The target is a tail fiber assembly protein from the Pseudomonas syringae group.

Target sequence: MSDNTGTADDVAAIGNWWARSDAEPAPMACAYHPLTREFIGASPADPSPLEPAVWLIPALAALVAMPLRVTGFAPVLSSDGTSWDQVEDLRGQAAFEKATGLPVTVTALGPLDDGYTFKQPATPIDTWQGDGWAADPQALSERNALRKALLARYAAQQIGTLQSAEKLGLATEAESQALESWNRYAVLLNRVDAATVTQWPAAPDAAGALAWLRSQDFDTSY

Starting minibinder: MLLDDENINAKIYGENVDGSLIVYIFSKDEDGKIKRSYYAQVEYDEDGDPEILAAWGPNGDEIEFEDEDEKEELLEEVEDLLSDLYEEINR

Co-folded model of the target and the binder:
């Protein structure tokens, strides 16, 4: 076959080459995000009016096969623009920063950064221990010391009125028994070691003690 | 109307990020050769009813609809076919 580009068939193909019965169908133009190169969507490419068998490549698009939909992944155009890399897509999931325990929503494609975990801390005083969350010993000791001090103030308030009634000979039998119970509680509470406590002495009025802690802005949720 | 034929077929070409599909719709003559074809961007509602968002000829030229009546006429030609595709995807 001659390599003559000026034949009658070549001239006709230049004009409307895409409309010929032997023309190949338009390839798909796949749009991708300008920063992430993530696949956005596709439409057929436009034919070149000037160059036979040439399809126009829109800005931020590639003439490649549409990517497969893979659950848990997002298609990202390869650096050479010829294929799709399936990149882990964790976006929208709740994660936690290991250094602070603070929640974040994942916004980036790819595997979760090592500074984060999907494991939720159980308490605000938890710190990351390499494989999970646990209460920070110093923060726990400080919290226990505060709890002990607040409960000691509450006990002292309960004792003050009862003790005055006892001293004046005005205490009822119930008031004398209450005074004994509160004095016992105060003694046991004073023996609590903030660094090691696992069992707190029971206040004579457990519901009132709990309400007292809350009134002092002590977080009783943990 | 682009495909007023008895032997109309559809193939899913791919899925866009917004969940719409690119569908290749075509008919064949008695010899099995493509007689007419076009691409459609198709969206399904929660009941599985199809809607054509856009269409292109085989040459990539966008088919411009003058009004919704033209879209509905195209949809009527292929509605059963697109509904069968929906059932296949969501079976």
């Amino acid at each position: 076959m001659s390599d003559n580009t000026g034949t009658a068939d070549d001239v006709a193909a230049i004009g409307n080459w895409w409309a010929r019965s032997d023309a190949e169908p338009a390839p798909m133009a796949c749009a991708y995000h300008p920063l992430t190169r993530e696949f956005i969507g596709a439409s057929p490419a436009d034919p070149s009016p000037l160059e036979p068998a040439v399809w126009l490549i829109p800005a931020l698009a590639a003439l490649v096969a549409m990517p497969l939909r893979v659950t848990g992944f997002a298609p990202v155009l390869s650096s050479d623009g010829t294929s799709w890399d399936q990149v882990e897509d964790l976006r929208g999931q709740a994660a936690f920063e290991k250094a602070t325990g603070l929640p974040v929503t994942v916004t980036a494609l790819g595997p979760l950064d090592d500074g984060y975990t999907f494991k939720q801390p159980a308490t605000p005083i938890d710190t990351w221990q390499g494989d999970g969350w646990a209460a920070d010993p110093q923060a726990l000791s400080e919290r226990n010391a505060l709890r002990k001090a607040l409960l000691a103030r509450y006990a002292a308030q309960q004792i003050g009125t009862l003790q005055s009634a006892e001293k004046l000979g005005l205490a009822t039998e119930a008031e004398s028994q209450a005074l004994e119970s509160w004095n016992r509680y105060a003694v046991l509470l004073n023996r609590v070691d903030a660094a090691t406590v696992t069992q707190w002495p029971a206040a004579p009025d457990a519901a009132g003690a709990l309400a007292w802690l809350r009134s002092q802005d002590f977080d009783t949720s943990y | 109307m682009l495909l007023d034929d008895e032997n109309i077929n559809a193939k899913i070409y791919g899925e866009n990020v917004d969940g719409s599909l690119i569908v290749y719709i075509f008919s064949k003559d008695e010899d099995g050769k493509i007689k007419r074809s076009y691409y459609a961007q198709v969206e399904y509602d929660e009941d599985g009813d199809p809607e054509i968002l856009a269409a292109w000829g085989p040459n990539g030229d966008e088919i411009e609809f003058e009004d919704e009546d033209e879209k509905e006429e195209l949809l009527e030609e292929v509605e059963d076919l697109l509904s069968d595709l929906y059932e296949e995807i969501n079976r």

All structures and binding effects here are predicted rather than measured, and may be mistaken.

## Gly14 and Val17

The first candidate gives the binder tryptophan in place of Gly14 and glutamine in place of Val17. Gly14, in strand 1, grazes the target's Met66. Val17, in the following loop, rests against target Phe39 and Ile40, with a backbone hydrogen bond to the latter.

It ranks lower than the starting design, which remains the incumbent. No reliable bound structure emerges, but tryptophan may crowd a tight space.

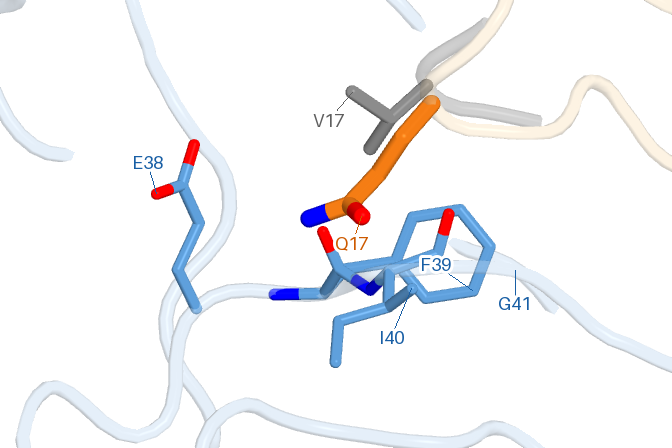
Glutamine (orange) in place of Val17 (gray), overlaid on the earlier pose beside target Phe39 and Ile40 (blue). Dashes in these pictures mark polar contacts in a single prediction; the text counts only contacts that most of the models share.

## Glu15 and Ile22

Next come glutamine in place of Glu15 and lysine in place of Ile22. Glu15, in strand 1, forms a salt bridge with target Arg69, while Ile22, in strand 2, touches target Met28 and Met66.

Predicted affinity is lower, and the binder's placement is uncertain. Neutralizing the salt bridge and putting a charge beside oily methionines are both plausible costs.

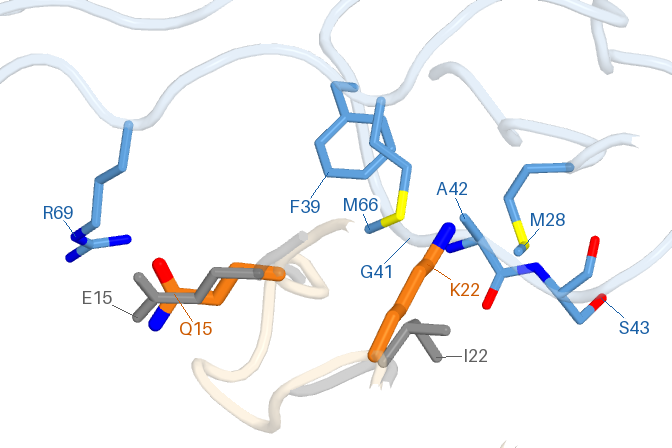
Glutamine in place of Glu15 and lysine in place of Ile22, overlaid near target Met28, Met66 and Arg69.

## Glu15 and Asn59

This candidate has valine in place of Glu15, the partner of target Arg69, and tryptophan in place of Asn59, a loop residue that leans on target Trp18 and hydrogen-bonds to its backbone.

By the model, it is less likely to bind, and no clear pose results. Valine cannot make the salt bridge, and tryptophan may be too bulky here.

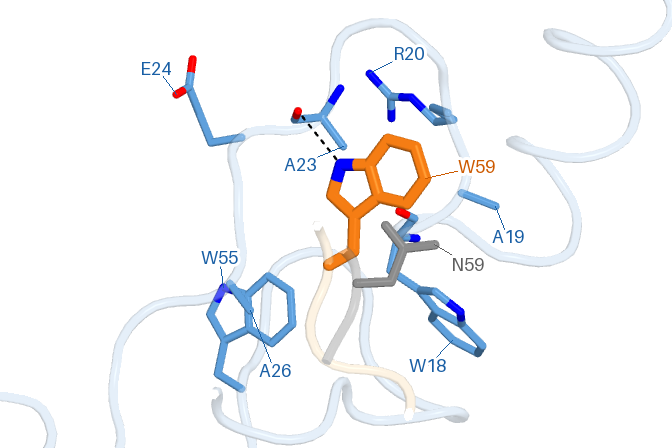
Tryptophan in place of Asn59, near target Trp18 and Trp55.

## Val17 and Tyr38

Here the binder takes alanine in place of Val17, which touches target Phe39 and Ile40, and phenylalanine in place of Tyr38, a strand 3 residue without lasting target contact.

It ranks far higher and becomes the incumbent, carrying both substitutions forward. Ala17 keeps the packing and backbone bond with target Ile40 but loses Phe39, while the binder's Phe38 gains no consistent contact. These contacts don't explain the gain, and either substitution could be responsible.

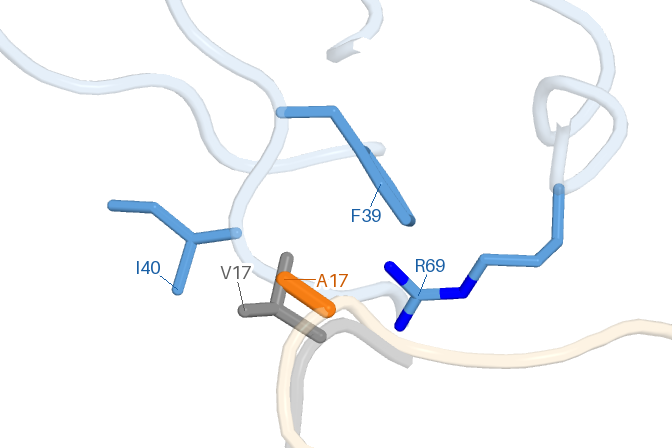
Alanine in place of Val17, with target Phe39, Ile40 and Arg69.

## Leu21 and Gly60

Valine goes in place of Leu21, and aspartate in place of Gly60. Leu21, in strand 2, has no regular target partner. Gly60, in a loop, brushes the target's Ala26, Pro44, Ala45 and Asp46.

This is a much poorer predicted binder, with no dependable pose. Aspartate might be repelled by target Asp46, or the loop may need glycine's flexibility.

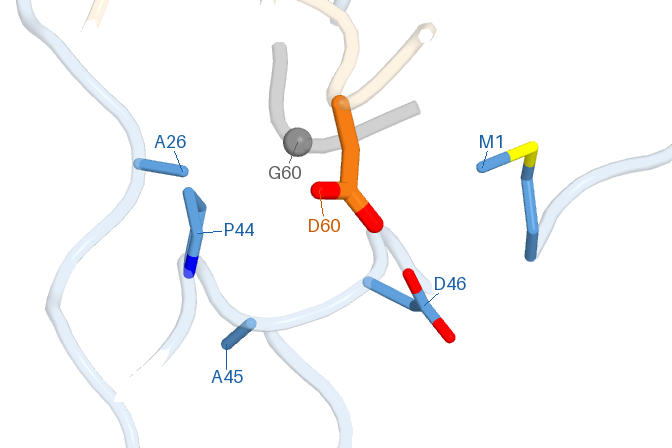
Aspartate in place of Gly60, near target Pro44, Ala45 and Asp46.

## Asn16 and Trp56

The substitutions are arginine in place of Asn16 and glutamate in place of Trp56. Asn16, in strand 1, sits against target Gly41 and hydrogen-bonds to the backbone of target Ala42. Trp56, in strand 4, covers target Ser43 and Pro44.

Predicted affinity falls sharply, and the model cannot place the binder reliably. Losing a short-range hydrogen bond, a broad aromatic surface or both could explain it.

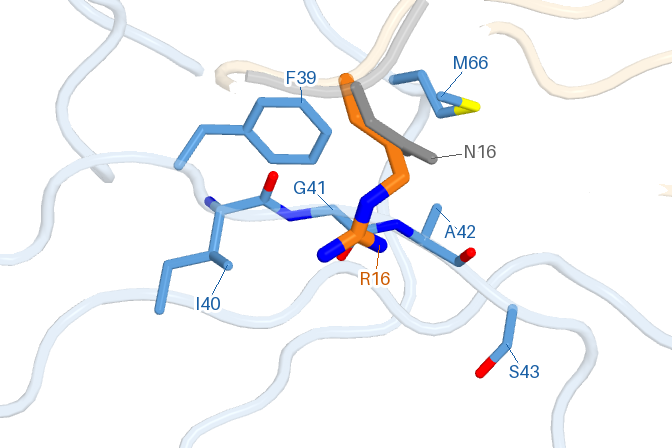
Arginine in place of Asn16, overlaid near target Gly41 and Ala42.

## Tyr39 and Asn59

Now the binder has tryptophan in place of Tyr39 and glutamine in place of Asn59. Tyr39, in strand 3, lies against target Met28 and Pro44, and Asn59 engages target Trp18.

The candidate ranks about the same, so the incumbent stays. Trp39 keeps both packing partners. Gln59 touches target Trp18, Ala23 and Trp55, and its hydrogen bond moves to Ala23's backbone. Keeping an aromatic ring and an amide probably preserves what matters.

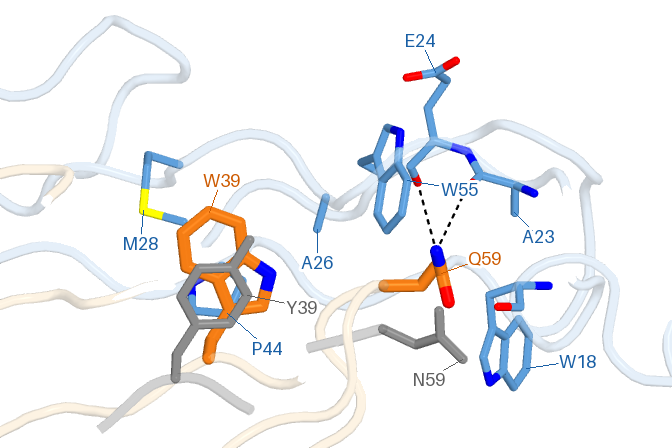
Glutamine in place of Asn59 and tryptophan in place of Tyr39, with target Trp18, Ala23, Met28 and Pro44.

## Glu15 and Asn16

Two neighbors change: glutamine in place of Glu15, which pairs with target Arg69, and histidine in place of Asn16, which meets target Gly41 and Ala42.

The model finds binding far less likely and offers no firm pose. Glutamine lacks the charge for a salt bridge, and histidine's ring may not reproduce asparagine's hydrogen bond.

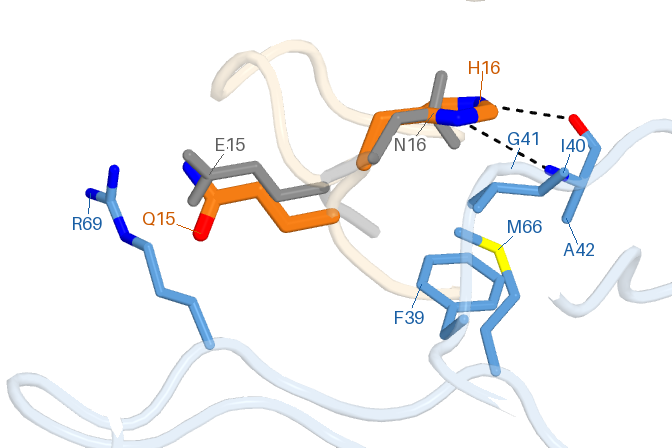
Histidine in place of Asn16 and glutamine in place of Glu15, near target Gly41, Ala42 and Arg69.

## Glu15 and Gly60

This candidate puts isoleucine in place of Glu15, opposite target Arg69, and glutamate in place of Gly60, which skims target Asp46 and its neighbors.

It ranks far lower, and its contacts are uncertain. The cause may be electrostatic, since one substitution removes an attraction and the other could add a repulsion.

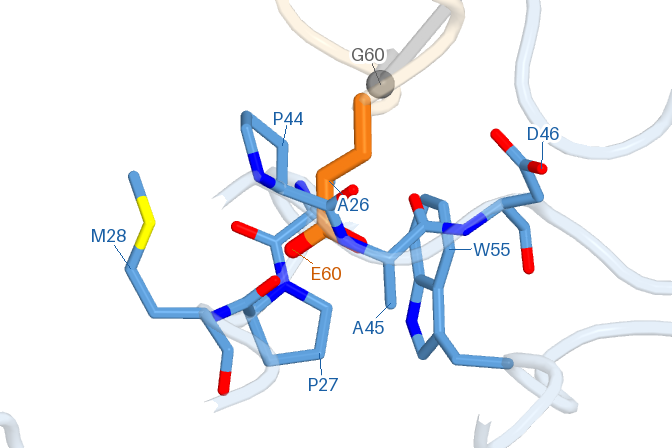
Glutamate in place of Gly60, overlaid near target Ala26, Pro44 and Asp46.

## Pro58 and Gly60

One binder loop receives alanine in place of Pro58 and leucine in place of Gly60. Pro58 shares a backbone hydrogen bond with target Ala26, which Gly60 lightly touches.

Predicted affinity is much lower, without a trustworthy pose. Leucine is uncharged, so size or backbone shape may be the common problem at position 60, though losing proline's rigidity could also matter.

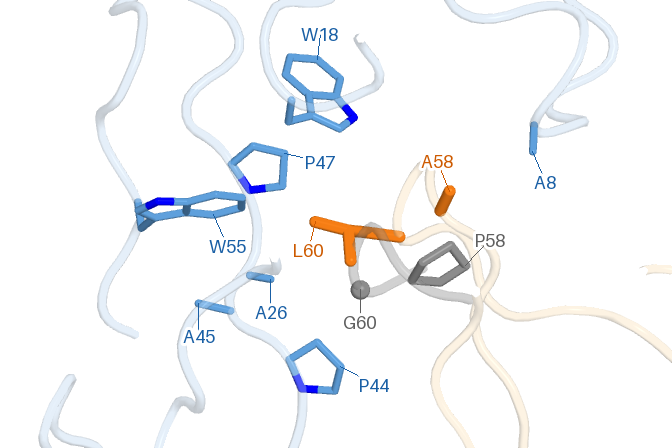
Leucine in place of Gly60 and alanine in place of Pro58, near target Ala26, Pro44 and Ala45.

## Asn16 and Asn59

Two amides become aromatic, with tyrosine in place of Asn16 and phenylalanine in place of Asn59. The asparagines hydrogen-bond to the target backbone at Ala42 and Trp18, respectively.

The result is a far poorer predicted binder whose position is unresolved. Large rings probably cannot stand in for these compact polar contacts.

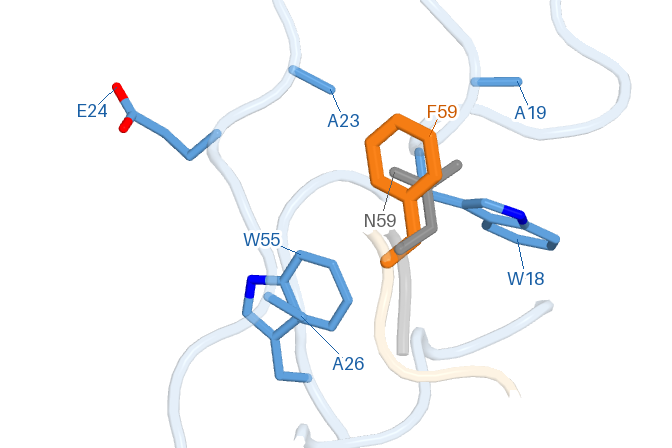
Phenylalanine in place of Asn59, overlaid near target Trp18 and Trp55.

## Ala17 and Ile22

Next are glycine in place of Ala17, which holds target Ile40, and glutamate in place of Ile22, which contacts target Met28 and Met66.

The candidate falls far below the incumbent, with no convincing complex. As with lysine earlier, a charge at position 22 may suit the methionines poorly. Glycine could also loosen the loop.

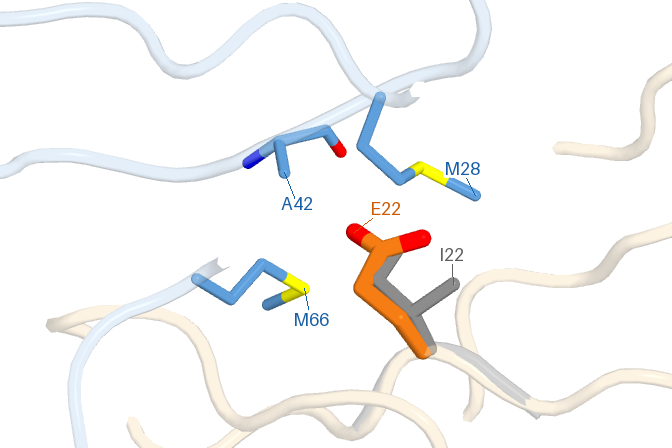
Glutamate in place of Ile22, overlaid near target Met28, Ala42 and Met66.

## Gly14 and Ala17

The binder gets arginine in place of Gly14, just within reach of target Met66, and proline in place of Ala17, whose backbone bonds to target Ile40.

Binding is much less likely by the model, and the pose is unclear. Arginine may crowd position 14, while proline, rigid and lacking a backbone NH, could disrupt the backbone pairing.

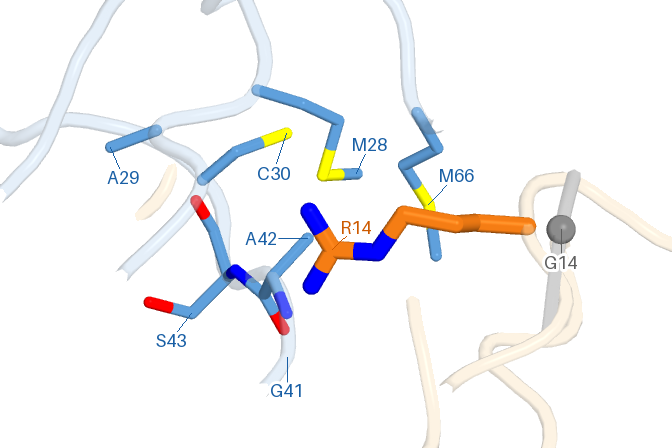
Arginine in place of Gly14, overlaid near target Met28, Ala42 and Met66.

## Tyr13 and Ala17

This candidate has methionine in place of Tyr13, a strand 1 residue lying against target Met28 and Met66, and tryptophan in place of Ala17, beside target Ile40.

It ranks far lower. Met13 retains only target Met28. Trp17 keeps the contacts with target Ile40 and adds a hydrogen bond to target Glu38. Lost aromatic packing or added bulk in the loop may outweigh that bond.

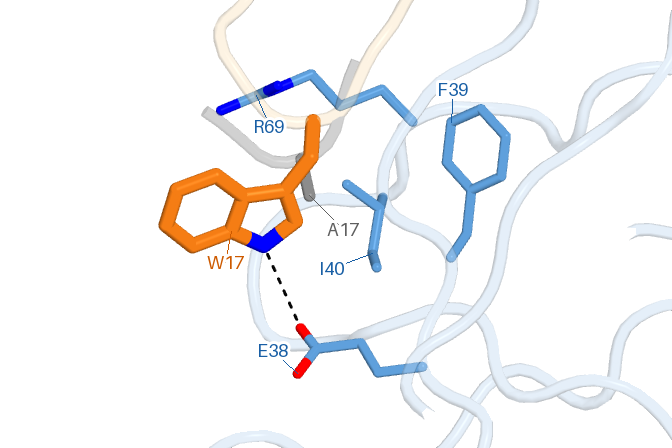
Tryptophan in place of Ala17, with target Glu38, Phe39 and Ile40.

## Arg36 and Pro58

Lysine goes in place of both Arg36 and Pro58. Arg36, in strand 3, makes no persistent target contact, and Pro58 pairs its backbone with target Ala26.

Predicted affinity is higher, making this the new incumbent. Lys58 keeps the backbone bond, rests on target Pro25 and hydrogen-bonds to the backbones of target Ser21 and Ala23. Lys36 finds no stable partner, so the longer reach at position 58 is a plausible reason, although neither substitution is tested alone.

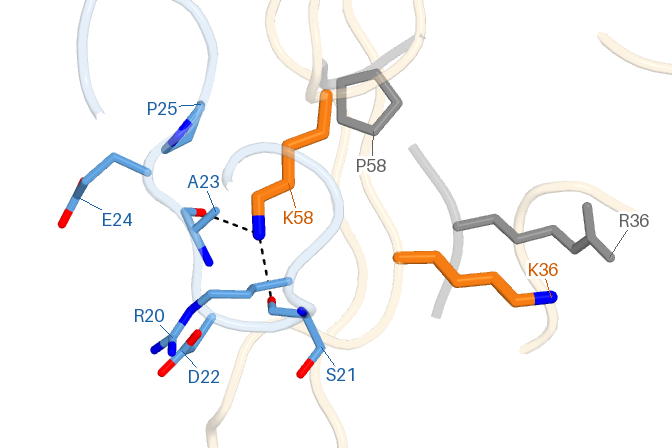
Lysines in place of Pro58 and Arg36, with target Ser21, Ala23 and Pro25.

## Asn16 and Phe38

Here the binder takes lysine in place of Asn16, which meets target Gly41 and Ala42, and tyrosine in place of Phe38, which has no lasting target contact.

This is a much poorer predicted binder, with no reliable placement. Lysine may be too long to replace asparagine's hydrogen bond, and restoring tyrosine may undo some of the earlier gain.

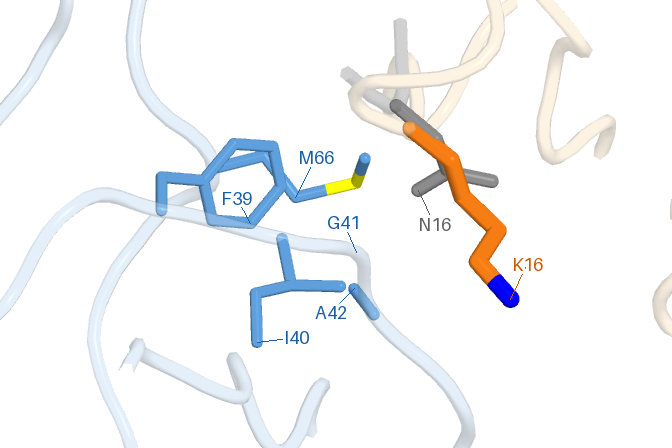
Lysine in place of Asn16, overlaid near target Gly41 and Ala42.

## What the predictions favor

The best design carries Ala17, Lys36, Phe38 and Lys58. It ranks far above the start, and its interface is confidently predicted.

Final sequence: MLLDDENINAKIYGENADGSLIVYIFSKDEDGKIKKSFYAQVEYDEDGDPEILAAWGKNGDEIEFEDEDEKEELLEEVEDLLSDLYEEINR

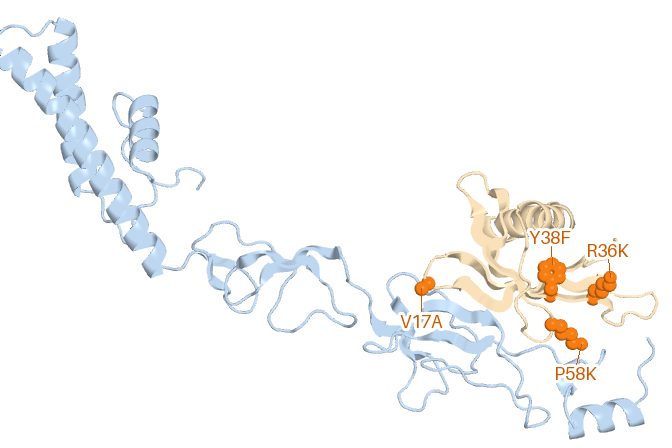
The final complex, with the target pale blue, the binder pale orange and side chains that differ from the start as orange spheres.

Substitutions always come in pairs here, so preferences at single positions are inferences. The predictions favor hydrophobic or aromatic side chains at four binder positions: Tyr13 on target Met28, Ile22 on target Ala42 and Met66, Tyr39 on target Met28 and Pro44, and Trp56 on target Ser43 and Pro44. Tryptophan also appears tolerated at 39.

Around these, they favor an acid at binder position 15 for target Arg69, and several hydrogen bonds to the target's backbone. Asn16 bonds to target Ala42, a small Ala17 to target Ile40, and a long Lys58 to target Ser21, Ala23 and Ala26. An amide at 59 suits target Trp18. The binder's Phe38 and Lys36 are worth keeping because each accompanies a predicted gain.

The predictions argue against removing the charge at 15, replacing Asn16, or putting charges at 22 or 56. They also disfavor large rings at 59, and replacing the binder's Gly14 or Gly60 with bulky or charged residues.